# Side-chain recognition in a minibinder for a Campylobacter DUF2018 protein

The target is a DUF2018 domain protein from Campylobacter.

Target sequence: MIFDDIFGGEPRDKFFDIVYNANRNIVENEIENLFIELVALRELAESSGITQTQIDSFKALNPQAIKDGLNDIYIDITGKILTQNE

Starting binder sequence: SGLLLLYAEQLAAIKEIVRANPGDPAKRREAIGMLSELEALTEAVEPKSKEEERAKRRLIMFILFNKLNYKRAQ

A model of the two together, with the target as the first chain:
């Protein structure tokens, strides 16, 4: 990403810094919302016939898509926590 | 977007001011003010694609993160 040198680090590192140092209730709420989203997605995937084997294959065959999506999550959640701390 | 790239470069310049003046609380206070202005400018950008939307959110997050860091160092 062209911004990596400008920012001085990876979104992952910023996320975990905030998890350890921000308001506990805000952090816990945002992480729990992420788990709720995961639970909902799992239920919909299972009811649609998506298997764990298919999920594992996607992760193995699409490492860049996983990396990009993971960075999006780190950015989104960190931003939400920081906005609530203002 | 050309604006998002310009604003990212301005973030880098603001960070350099603080890096070049370690231990100077007046420079950190100036940086916080410039970051608040840059945040407002970045928020005003209308993204034209999903890629630009991602770039905008990333820039906002990094602006906010540096504001927090400079506030904690005071």

All structures and effects described here come from a structure prediction model, and real binding may differ.

## L5I

The mutation L5I, in the binder's first helix, is predicted to be neutral. Leucine only grazes target I2, whereas isoleucine rests against target F3. Elsewhere, binder L11 loses contact with target F7, and binder A55 with target F3. The gain and losses may cancel, and the starting design remains the running best.

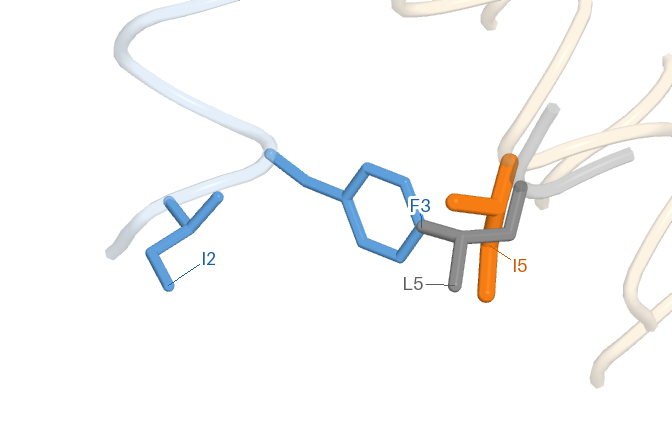
L5I beside target I2 and F3, with the old side chain in gray, the new one in orange and target residues in blue. Here and below, any dashes link polar atoms that lie close in one sampled model; the text goes by what most predictions agree on, which may be fewer bonds.

## R57Y

With R57Y in its third helix, the binder is predicted to bind more weakly. Arginine forms a salt bridge with target D76, which tyrosine cannot reproduce. The variant has no reliable placement on the target, so it is unclear from this result whether the lost charge or the bulky ring is responsible.

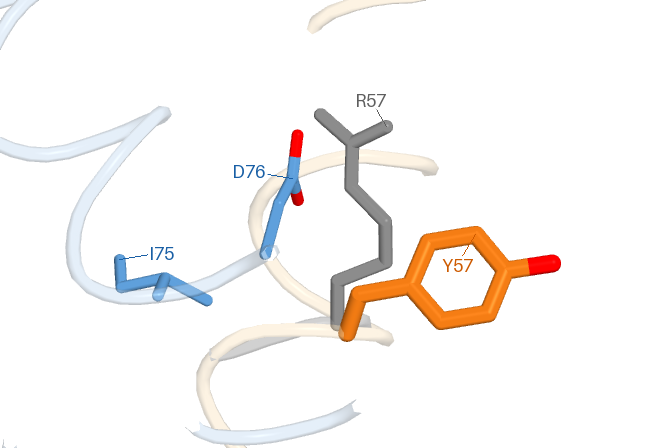
R57Y laid onto the earlier design's pose, with target I75 and D76.

## R58Y

At the next position, R58Y is predicted to be deleterious. Binder R58 pairs with target D4 while lying against target F7, P11 and I75. The tyrosine complex is uncertain, but a rigid, neutral ring plausibly cannot replace a flexible chain that supplies both packing and a charged tip.

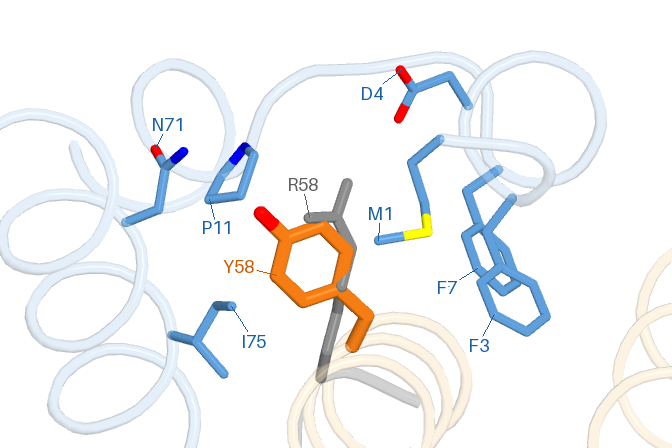
R58Y among target M1, F3, D4, F7, P11, N71 and I75.

## R57N

The R57N variant is predicted to bind about as tightly as the running best and is not kept. Asparagine gives up the salt bridge to target D76 and just brushes target I75, while binder M61 loses contact with target G79. The bridge therefore seems dispensable, suggesting that the trouble with R57Y lies in the ring.

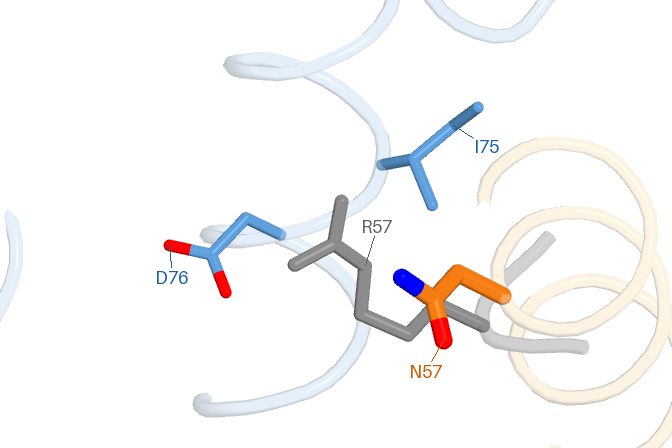
R57N with target I75 and D76.

## L64V

Weaker binding is predicted for L64V, also in the third helix. Leucine lies against target L82 and E86, whereas the valine variant cannot be positioned with confidence. Valine is shorter and less suited to helices, so reduced reach or a less stable helix could be the cause.

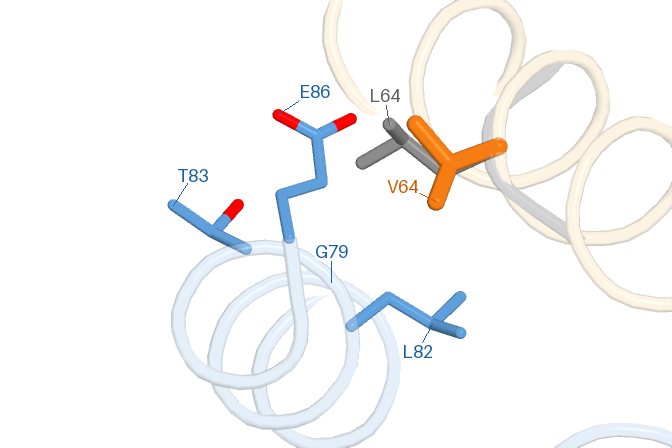
L64V laid onto the earlier design's pose, with target G79, L82, T83 and E86.

## A8E

In the first helix, A8E is predicted to be neutral and is not carried forward. Alanine touches target F3, while the longer glutamate meets target F7. Binder A55, R58 and L59 lose their contacts with target F3, P11 and F7, respectively. Packing appears to shift without a net benefit.

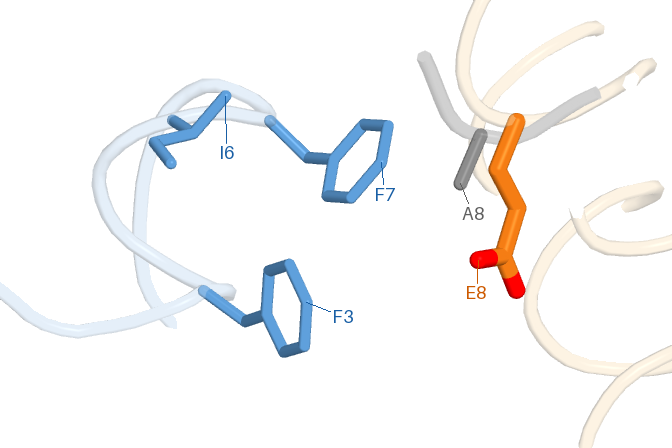
A8E with target F3, I6 and F7.

## L64Y

The L64Y variant is predicted to bind more weakly than the running best. No dependable arrangement replaces leucine's packing against target L82 and E86. Since both a smaller and a larger side chain fare worse, this site seems to prefer the size and shape of leucine.

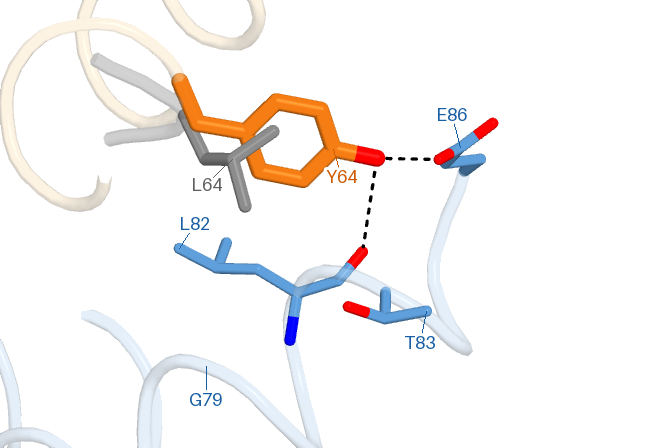
L64Y with target G79, L82, T83 and E86.

## M61Q

A deleterious effect is predicted for M61Q. From the third helix, methionine spreads across target P11, K14, I75, T78, G79 and L82. The glutamine variant's binding geometry is unresolved. Although similar in length, glutamine ends in a polar amide that would probably be costly to bury against this largely nonpolar surface.

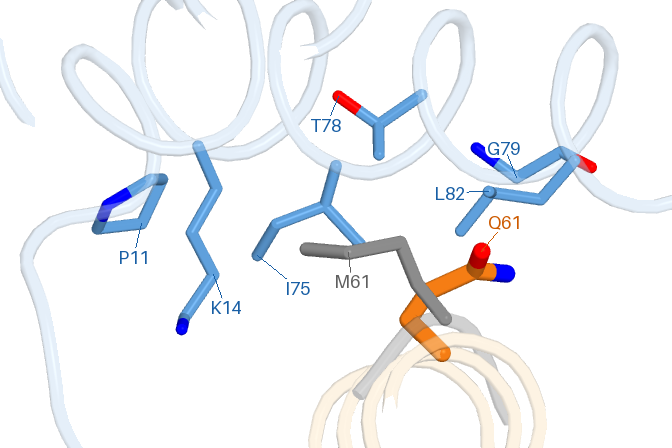
M61Q among target P11, K14, I75, T78, G79 and L82.

## F65D

One helical turn further along, F65D is predicted to weaken binding. The phenyl ring covers target K14, D17 and I18, and with aspartate the model finds no convincing complex. Aspartate removes that broad packing surface and may also be repelled by target D17.

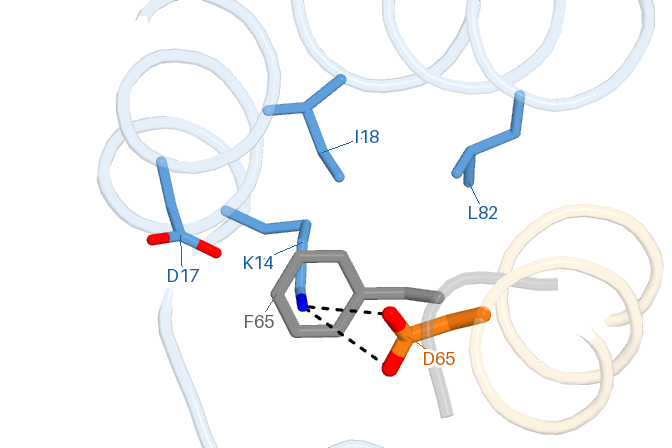
F65D with target K14, D17, I18 and L82.

## L59W

The third-helix mutation L59W is predicted to be deleterious. Leucine sits against target F7, but the tryptophan variant has no well-defined fit. Its indole may be too large for a space where binder L11, R58 and F62 also approach the same target ring.

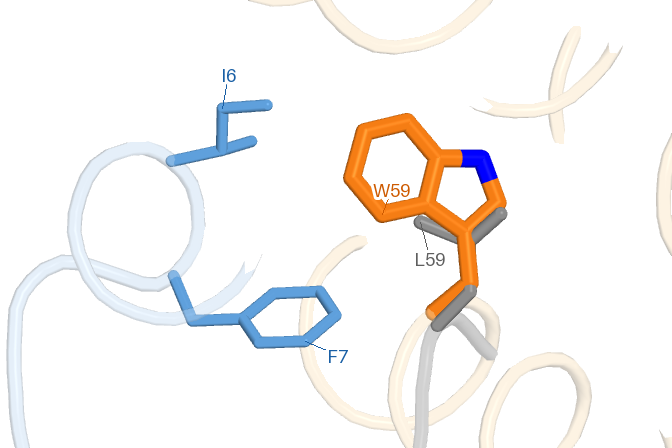
L59W with target I6 and F7.

## F65R

A binder carrying F65R is predicted to bind more weakly. Arginine could in principle pair with target D17, yet no trustworthy pose emerges once the ring against target K14, D17 and I18 is gone. With either charge disfavored, aromatic packing is the likelier requirement here.

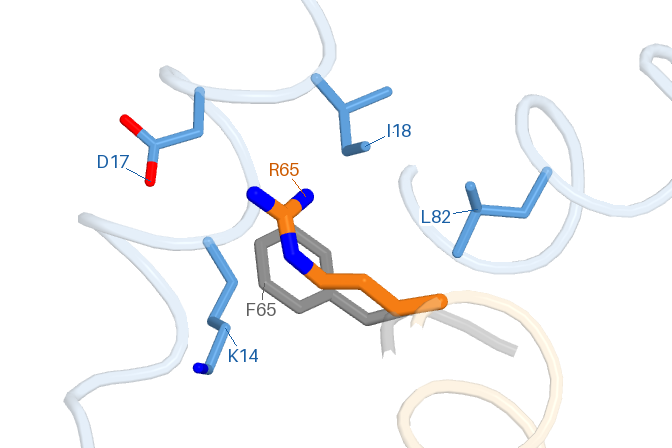
F65R with target K14, D17, I18 and L82.

## M61L

M61L is predicted to be deleterious, leaving the starting design as the running best. Leucine preserves hydrophobicity, but the variant's placement is uncertain. Taken with M61Q, this suggests that the surface between target P11, I75 and L82 needs both the nonpolar character and the unbranched reach of methionine.

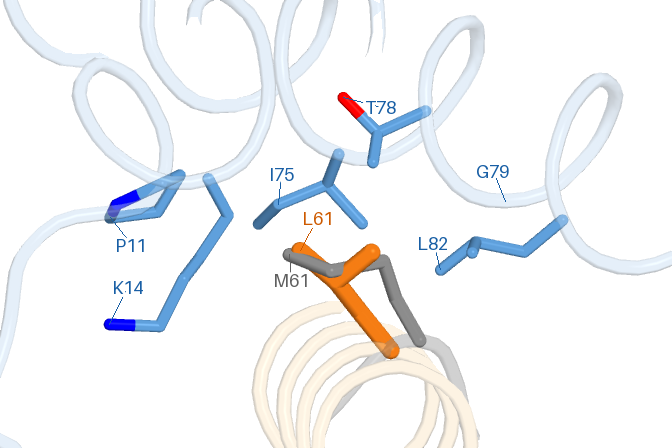
M61L among target P11, K14, I75, T78, G79 and L82.

## F62E

The F62E variant is predicted to bind far more tightly and becomes the running best. Phenylalanine at this third-helix position lies against target F7 and K14. Glutamate keeps both contacts and adds a salt bridge to K14, the likely source of the gain.

Binder R58 now also sits near the like charge of target K14, a repulsion that the new carboxylate may offset. Glutamate can thus serve two purposes, packing through its methylene groups while pairing through its tip.

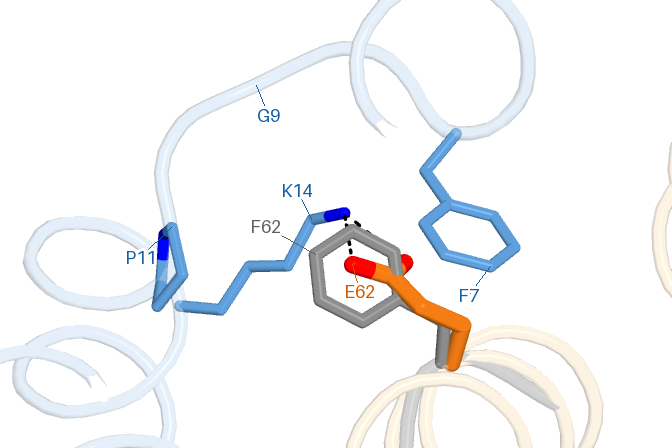
F62E with target F7, G9, P11 and K14.

## L11M

Added to the F62E design, L11M is predicted to be neutral. Both leucine and methionine reach from the first helix to target F7. Either nonpolar chain appears adequate against this ring, and leucine is retained.

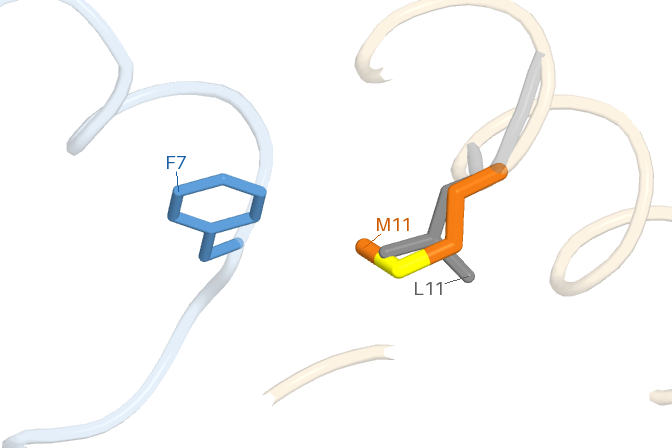
L11M with target F7.

## L5V

Little change in binding is predicted for L5V, and it is not kept. In the running best, binder L5 meets target I2 and F3, whereas valine reaches only F3. Binder A8 also loses contact with target I6, and binder F65 with target D17. As with L5I, the exact packing at position 5 seems to matter little.

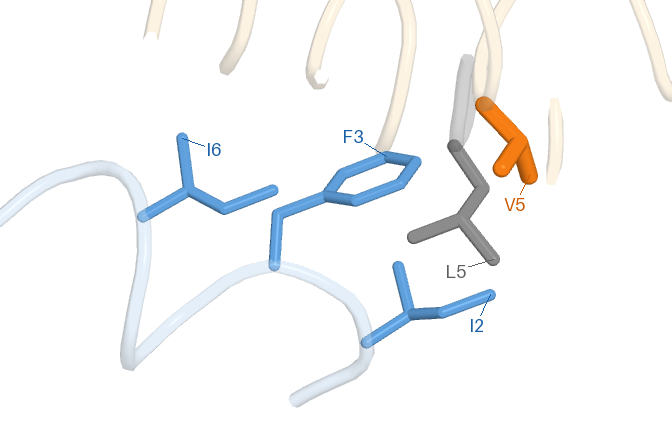
L5V with target I2, F3 and I6.

## F65Y

F65Y is predicted to be beneficial and joins F62E in the running best. Tyrosine preserves the ring's contacts with target K14, D17 and I18, extends to target L82 and forms a hydrogen bond with D17. Unlike aspartate or arginine, it offers a polar group while keeping the aromatic surface, which probably explains its advantage.

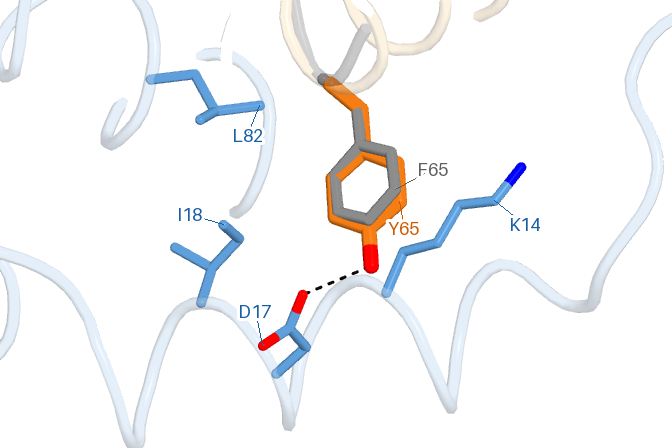
F65Y with target K14, D17, I18 and L82.

## A8E with F62E and F65Y

In this new background, A8E is again predicted to be neutral, so alanine stays. Alanine here touches target F3, I6 and F7. Glutamate retains only F7, and binder L5 loses contact with target F3. These first-helix contacts again appear to contribute little.

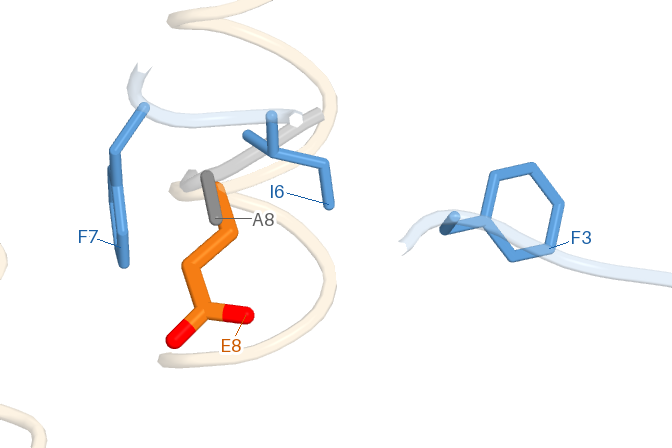
A8E with target F3, I6 and F7.

## L68F

With L68F, the binder is predicted to bind more tightly, and the mutation is carried forward. Leucine, toward the end of the third helix, contacts only target L82. Phenylalanine keeps that contact and also reaches target I18, N21 and A22. The larger ring probably helps by covering surface that leucine leaves unused.

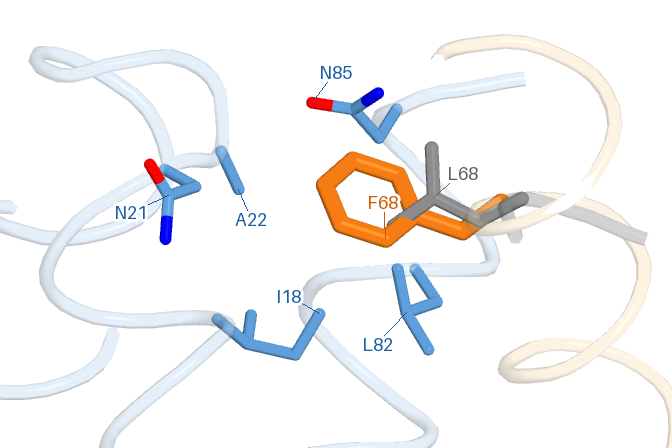
L68F with target I18, N21, A22, L82 and N85.

## F62E, F65Y and L68F together

The best design overall combines F62E, F65Y and L68F. Its interface is modelled with confidence, and it is predicted to bind far more tightly than the starting design.

Final binder sequence: SGLLLLYAEQLAAIKEIVRANPGDPAKRREAIGMLSELEALTEAVEPKSKEEERAKRRLIMEILYNKFNYKRAQ

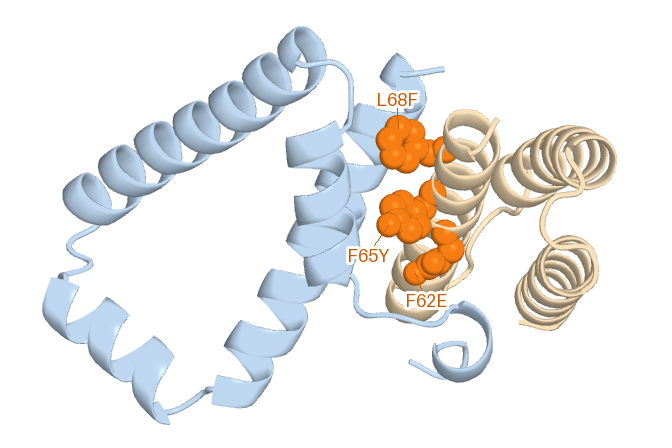
The whole final complex, with the target in pale blue, the binder in pale orange and the side chains that differ from the start as orange spheres.

## What the target wants from a binder

The predictions favor an interface carried by the binder's third helix. They prefer glutamate at position 62 to pair with target K14, tyrosine at 65 to combine ring packing with a hydrogen bond to target D17, and phenylalanine at 68 to span target I18, N21, A22 and L82. They also favor keeping binder R58 for its charge and packing, M61 for its flexible nonpolar chain, and L64 for its fit against target L82 and E86.

Binder positions 5, 8 and 11 tolerate the substitutions tried without a predicted gain, and position 57 can do without its salt bridge. The changes to avoid, according to the predictions, are tyrosine at 57, 58 or 64, tryptophan at 59, glutamine or leucine at 61, valine at 64, and a charged side chain in place of the ring at 65.